# Reading a minibinder's interface with a TetR family regulator

The target is a TetR family transcriptional regulator from Micromonosporaceae, possibly a single domain of the full protein. Its binding site combines a largely nonpolar helical surface, a strip of acidic side chains and a neighboring loop.

Target sequence: MTKLGDLIRALADADWDHVDALVDELDRANWEDGLQVVGAAFAVAVNRRFGPGTTPADVARYVSSARANYHDGSALPALEMEGLIRAAIGEPELADNIPPAVALGVEVFILGQLLQDAHLMPEQLDEFIAEAERTAAEYR

Starting minibinder, 82 residues: RRATPAERARIRRLAREPVGKLEEPTEEEVERVFDEAVNAFEKAARLAPGLSEEERERLIEELVAPAFVMLVARRLIRRGPR

A model of the two together, with the target as the first chain:
Amino acid sequence: MTKLGDLIRALADADWDHVDALVDELDRANWEDGLQVVGAAFAVAVNRRFGPGTTPADVARYVSSARANYHDGSALPALEMEGLIRAAIGEPELADNIPPAVALGVEVFILGQLLQDAHLMPEQLDEFIAEAERTAAEYR
Amino acid sequence: RRATPAERARIRRLAREPVGKLEEPTEEEVERVFDEAVNAFEKAARLAPGLSEEERERLIEELVAPAFVMLVARRLIRRGPR
């Protein structure tokens, strides 16, 4: 089990102090190994949430709703959020101009929302983490 | 190469501006963005030691925004929805 697996569990459990501690630790380690796993987990979660036939309008509505649920949600970059989701479900070119460090923050936020909404049982969360790690390994 | 006092002051100003627009911003949040941006800047500068002053200024501008996005993500997650 990796430090990124611990982050995914903390996000799913809404354990904010642990999320903060893990992000601080990953920042010291420069996120190099973790960027791929976070991106993979984001892609797995997005593809589970958005089924076949999802349109750009469906994604835009999701992003608009997610930003509206928070007092400062308008500080989140809507176009980058939409682009990352659409890239994960079939339009990879939409991520080409998103700086990786911006993508990281967006992916952490959206992944947290999707995991909390999914209400995974502990065994399902283990399977999710394993899938994310396998997917990340393919991108090496 | 370490950030100079002038570069650090500029990073702090660039961090303070967007954080100040958030609801009930704190100095801790400004320091968080500042610290992350400084660390990223010094890492990038070590990997590219021949940067001109103009190139270093552009790098600073490019590195503050991602630090701010991560701060916002963590802030919203911690505070929860309305």
């Amino acid at each position: 089990m990796t430090k990124l697996g611990d982050l995914i569990r903390a996000l799913a459990d809404a354990d904010w102090d642990h999320v903060d501690a893990l992000v601080d630790e990953l920042d010291r380690a420069n996120w190099e190994d973790g960027l791929q796993v976070v991106g993979a987990a984001f892609a797995v979660a997005v593809n589970r949430r958005f089924g076949p036939g999802t349109t750009p309008a469906d994604v835009a509505r999701y992003v608009s709703s997610a930003r509206a649920n928070y007092h400062d949600g308008s500080a989140l970059p809507a176009l980058e959020m939409e682009g990352l989701i659409r890239a994960a479900i079939g339009e990879p070119e939409l991520a080409d101009n998103i700086p990786p460090a911006v993508a990281l923050g967006v992916e952490v936020f959206i992944l947290g929302q999707l995991l909390q909404d999914a209400h995974l049982m502990p065994e399902q969360l283990d399977e999710f983490i394993a899938e994310a790690e396998r997917t990340a390994a393919e991108y090496r | 190469r370490r950030a100079t006092p002038a570069e650090r002051a500029r990073i702090r100003r660039l961090a303070r501006e967007p954080v100040g627009k958030l609801e009930e911003p704190t100095e801790e949040e400004v320091e968080r963005v500042f610290d992350e941006a400084v660390n990223a800047f010094e890492k990038a500068a070590r990997l590219a030691p021949g940067l001109s002053e103009e190139e270093r200024e552009r790098l600073i501008e490019e590195l503050v925004a991602p630090a701010f996005v991560m701060l916002v993500a963590r802030r919203l997650i911690r505070r929860g929805p309305r």

The binder lays its third helix across target residues G105, V108 and F109, between the acidic strip around D20 and the loop around D72. All structures and binding effects here are computed predictions, not measurements. Each variant makes one swap in the current lead, the best design up to that point.

## Helix 3 and the nonpolar pocket

Does the I77F variant lose predicted affinity for the target?

Result: No, it gains a great deal. Binder I77, in helix 3, rests against target W16, V108 and F109. Phenylalanine keeps these partners, reaches L11 and G112, and adds a backbone hydrogen bond with W16. Elsewhere, binder M70 picks up target V108, while binder P81 leaves target N69. The ring probably fills nonpolar space that isoleucine leaves empty. This variant becomes the current lead.

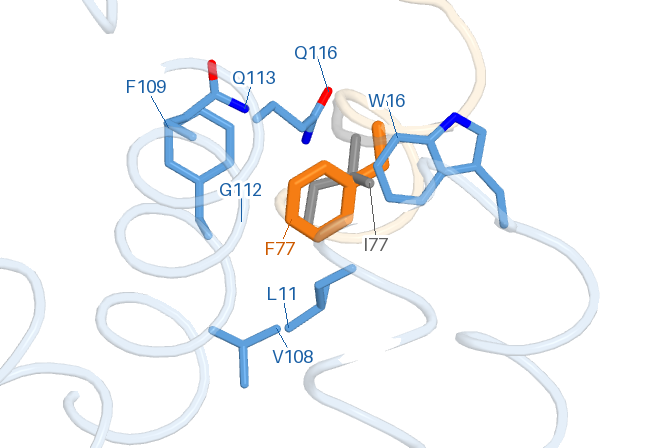
I77F near target L11, W16, V108, F109 and G112, with the old side chain gray, the new one orange and target residues blue. These views use one predicted model apiece and draw its polar contacts as dashes; only those that persist from model to model count as bonds in the text.

Can the F77W variant out-bind the current lead?

Result: No, it is predicted to fall far short. Tryptophan retains target L11, W16, V108 and F109 and reaches V19 and Y70, but gives up G112 and the hydrogen bond with W16. Binder L76 also trades target F109 for G73. The larger ring may overfill the pocket and displace its neighbor, so F77 stays.

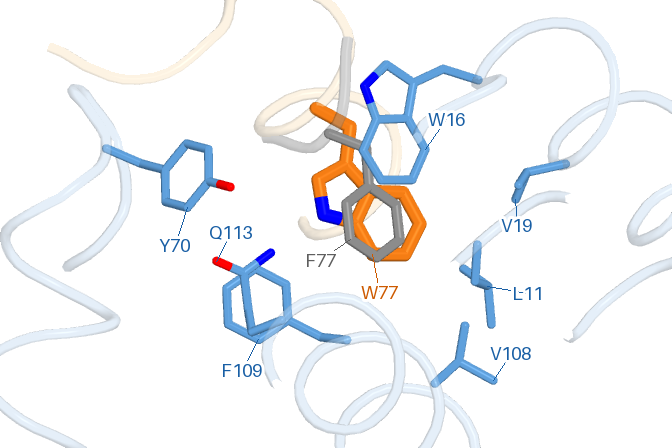
F77W among target L11, W16, V19, Y70, V108 and F109.

## The tail and the acidic strip

Can you say whether P81M raises binding?

Result: It doesn't; it sharply lowers computed binding. Binder P81, in the tail after helix 3, lies against target Y70. With methionine, the binder has no reliable placement, so its new contacts are unknown. Proline's rigid ring may help hold the tail in shape.

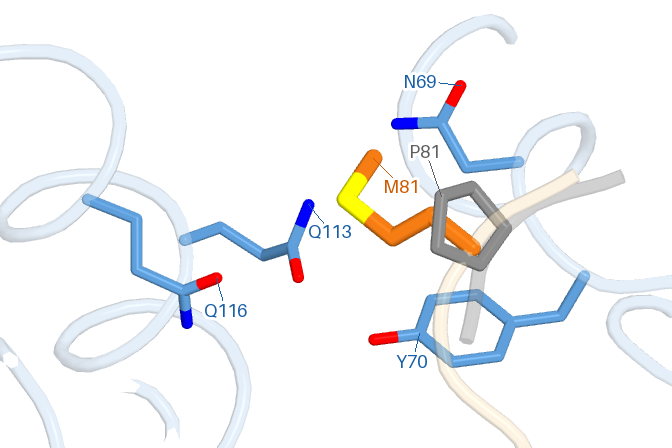
P81M beside target N69, Y70, Q113 and Q116.

Does the R78N variant lose affinity for the target?

Result: Yes, much of the predicted affinity is lost. Binder R78, in helix 3, forms salt bridges with target D17 and D20. The shorter, neutral asparagine touches target W16 instead, and binder M70 loses target V108. Losing the charge pairing is the likely cost.

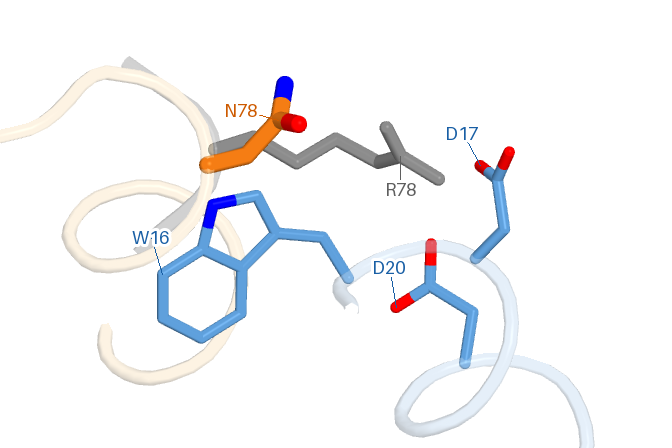
R78N with target W16, D17 and D20.

Can the P81V variant bind more tightly than the current lead?

Result: No, its modelled binding is far weaker. Valine is nonpolar and close to proline in size, yet the complex becomes uncertain. Simply offering target Y70 a small nonpolar group seems insufficient, which fits a role for proline's backbone constraint.

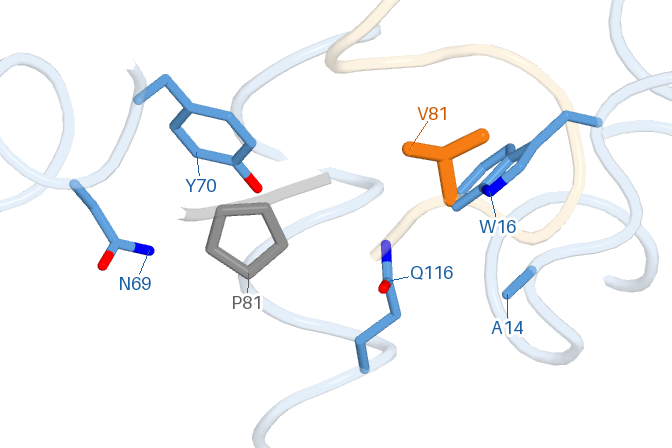
P81V laid onto the earlier design's pose, near target W16, N69, Y70 and Q116.

## Along the target's loop

Would you say F68E raises binding?

Result: It doesn't; predicted binding drops steeply. Binder F68, in helix 3, covers A75 in the target's loop. No dependable arrangement emerges with glutamate, whose charge is plausibly a poor match for alanine's methyl group.

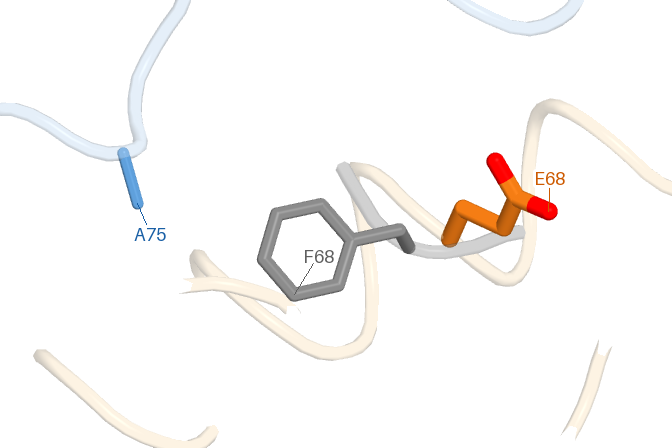
F68E next to target A75.

Does the V72W variant give up affinity?

Result: Yes, a large loss is predicted. Binder V72, a helical turn beyond F68, nestles against target A75 and L76. Tryptophan may be too bulky for this spot, although the variant's structure is too uncertain to show a clash.

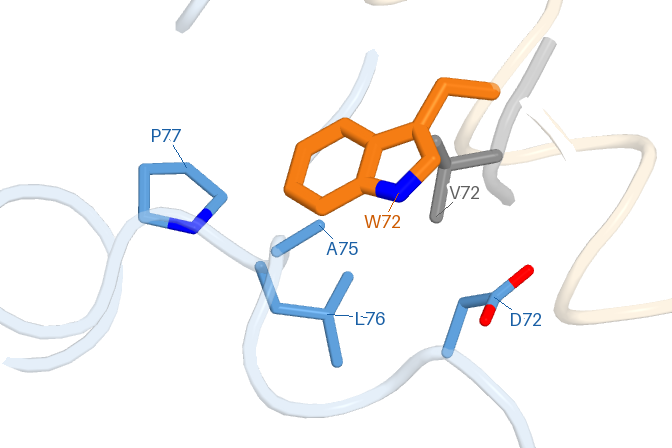
V72W alongside target D72, A75, L76 and P77.

Can the L22K variant out-bind the current lead?

Result: No, it is expected to fall well short. Binder L22 sits in a loop and leans on target D72. Lysine could in principle pair with that aspartate, but the binder finds no convincing position. Leucine's nonpolar shape may support the binder's loop; the contact alone doesn't explain so large a loss.

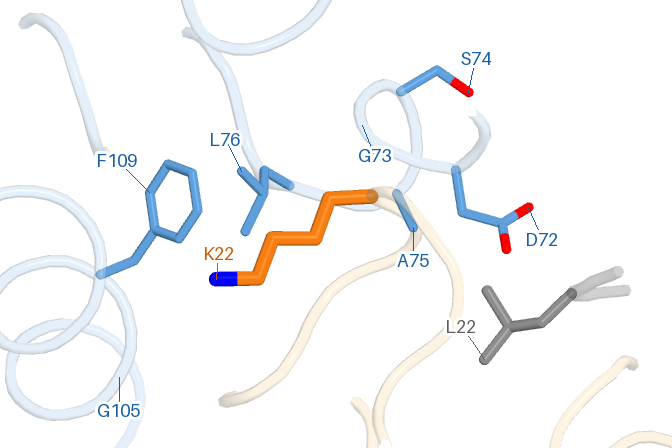
L22K laid onto the earlier design's pose, with target D72, G73, S74, A75 and L76.

## Facing the target's aspartates

Can you tell whether R78D raises binding?

Result: It doesn't; it greatly lowers predicted binding. The swap replaces the positive partner of target D17 and D20 with another negative charge. Repulsion is a reasonable inference, though the new contacts cannot be trusted.

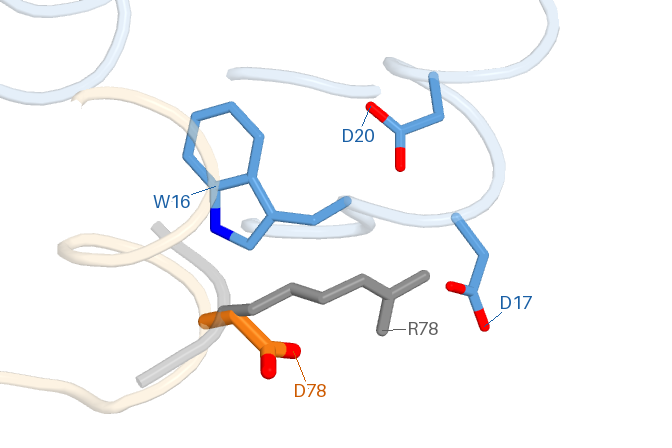
R78D facing target W16, D17 and D20.

Does the E23K variant lose affinity for the target?

Result: Yes, computed affinity falls a long way. Binder loop residue E23 makes a backbone hydrogen bond with target D72, despite their like charges. Lysine might seem the better partner, yet it leaves the binding arrangement unresolved. The contacts don't account for this; perhaps glutamate helps set the loop's shape.

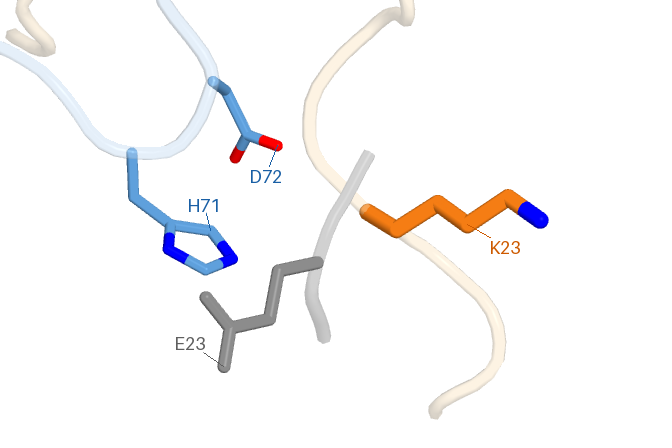
E23K laid onto the earlier design's pose, beside target H71 and D72.

## The central helical surface

Can the M70F variant beat the current lead?

Result: No, it trails far behind in predicted binding. Binder M70, in helix 3, spreads over target V23, W31, L104, G105 and V108. Phenylalanine loses L104 and V108. Binder V69 also leaves target G105, binder A73 leaves target F109, and binder R74 loses its hydrogen bond to the backbone of target D20. The rigid ring probably shifts the helix where flexible methionine adapts to the surface.

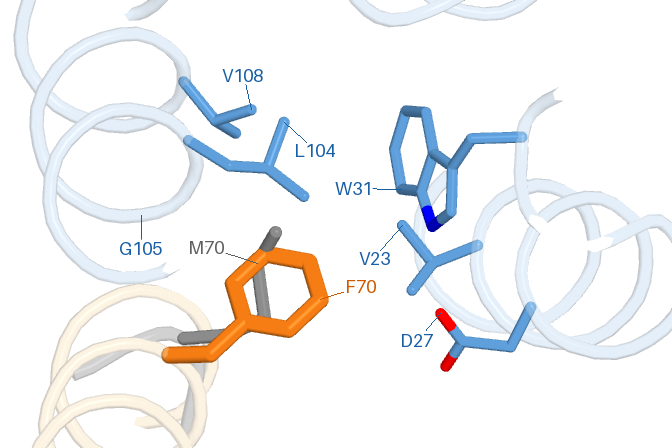
M70F among target V23, W31, L104, G105 and V108.

Would you expect A73R to raise binding?

Result: It doesn't; modelled binding is much lower. Binder A73, also in helix 3, sets its methyl group against target F109. Arginine yields no trustworthy complex, possibly because a long, charged side chain has no room on this nonpolar face.

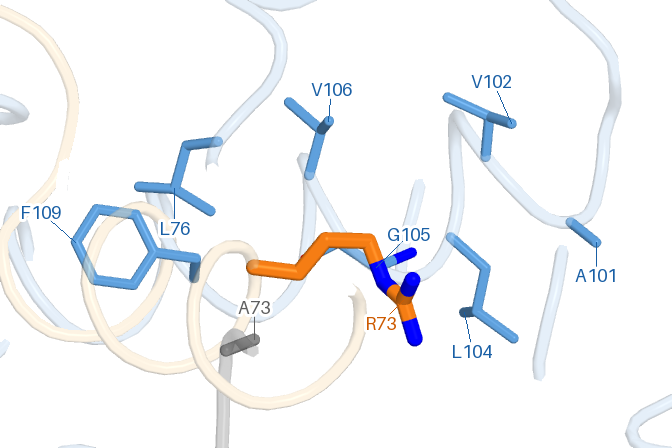
A73R laid onto the earlier design's pose, near target L76, G105, V106 and F109.

Does the V69S variant lose affinity?

Result: Yes, the predicted loss is large. Binder V69 spans target P77 in the loop and G105 in the helix. With serine, the binder's position is in doubt. A smaller, polar side chain probably cannot supply the same nonpolar contact.

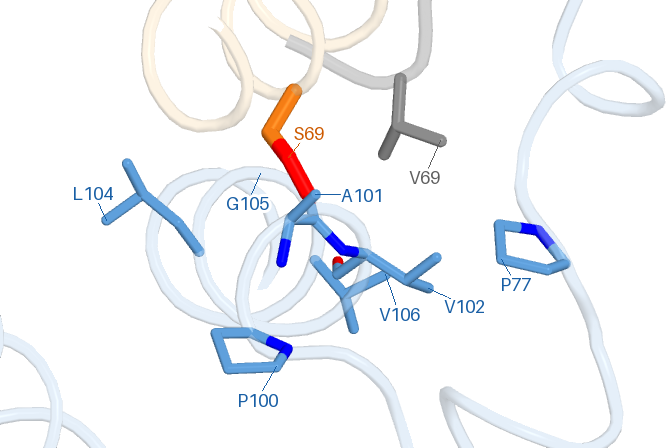
V69S with target P77, V102, G105 and V106.

## Around the junction of helix 3 and the tail

Can the P81N variant out-bind the current lead?

Result: No, its computed binding falls far short. Like methionine and valine, asparagine gives no well-defined complex. Long, branched and polar replacements all fare badly, suggesting that proline's own geometry matters beside target Y70.

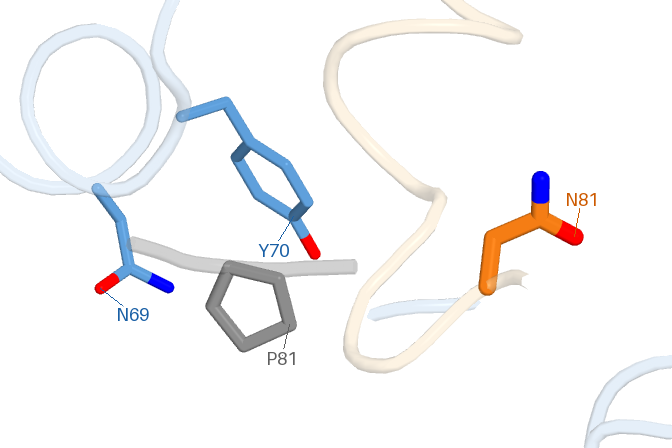
P81N laid onto the earlier design's pose, beside target N69 and Y70.

Can you say whether R78F raises binding?

Result: It doesn't; it lowers predicted binding by a wide margin. A ring could conceivably meet target W16, but it cannot form arginine's salt bridges with D17 and D20, and its placement is unclear. Together with the asparagine and aspartate variants, this points to a need for positive charge here.

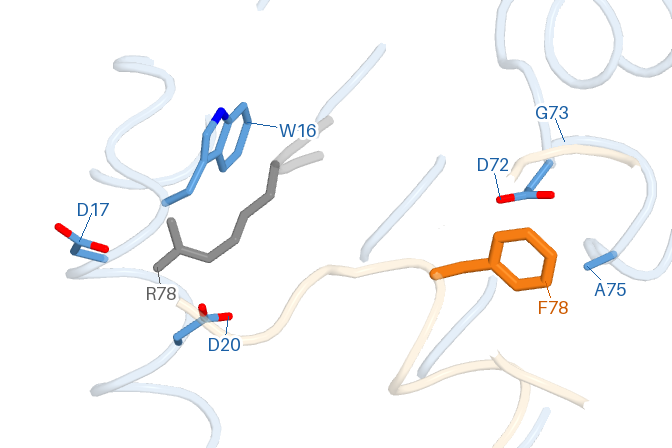
R78F laid onto the earlier design's pose, with target W16, D17, D20 and D72.

## Helix 3 beside target A101 and V102

Does the P66G variant lose affinity for the target?

Result: No, it makes a large predicted gain. Binder P66, within helix 3, presses on target A101 and V102, which glycine only grazes. New contacts appear nearby: binder E62 meets target P99, and binder V69 reaches target V106. Binder K43 moves its hydrogen bond from target N30 to the backbone of R28, while binder R82 stops resting on target H71.

Proline lacks the backbone hydrogen bond donor that a regular helix uses, so removing it may let helix 3 settle better, even though glycine is itself a weak helix former. This variant becomes the current lead.

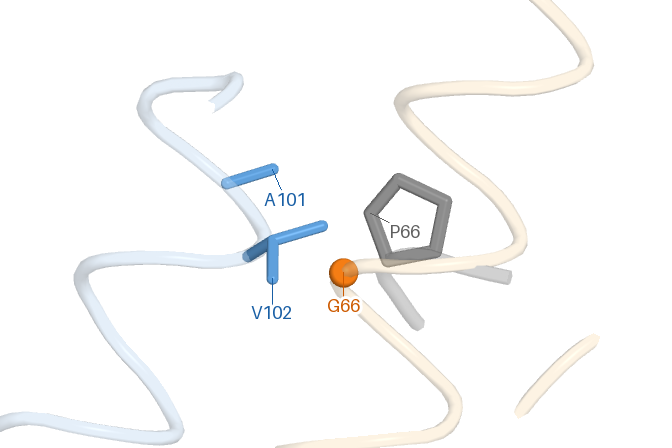
P66G beside target A101 and V102.

## The whole interface

The best design overall carries I77F and P66G. It is predicted to bind far better than the starting design, and its interface is modelled with confidence.

Final sequence: RRATPAERARIRRLAREPVGKLEEPTEEEVERVFDEAVNAFEKAARLAPGLSEEERERLIEELVAGAFVMLVARRLFRRGPR

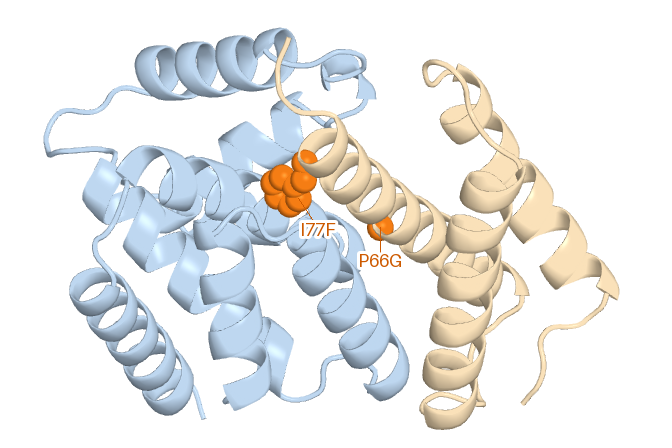
The final complex, with the target pale blue, the binder pale orange and the changes from the start, I77F and P66G, as orange spheres.

The predictions favor an interface carried by helix 3, with nonpolar side chains sized to their sites. Binder position 77 prefers phenylalanine to either isoleucine or tryptophan, and position 66 prefers glycine to proline. Between them, the favored set is aromatic F68, compact V69 and V72, flexible M70 and small A73. Most of these are compared with just one alternative, so other residues may also suit.

Around that core, the predictions favor arginine at binder position 78 facing the acidic strip, proline at 81 beside target Y70, and L22 and E23 in the binder's loop. Binder R32, R74 and R75 add salt bridges, L76 adds nonpolar contact and R82 adds backbone hydrogen bonds, though no swap tests them. The predictions disfavor bulky replacements at binder positions 70, 72 and 73, polar or charged groups on the helix's nonpolar face, and lysine at 22 or 23, even with a target aspartate close by.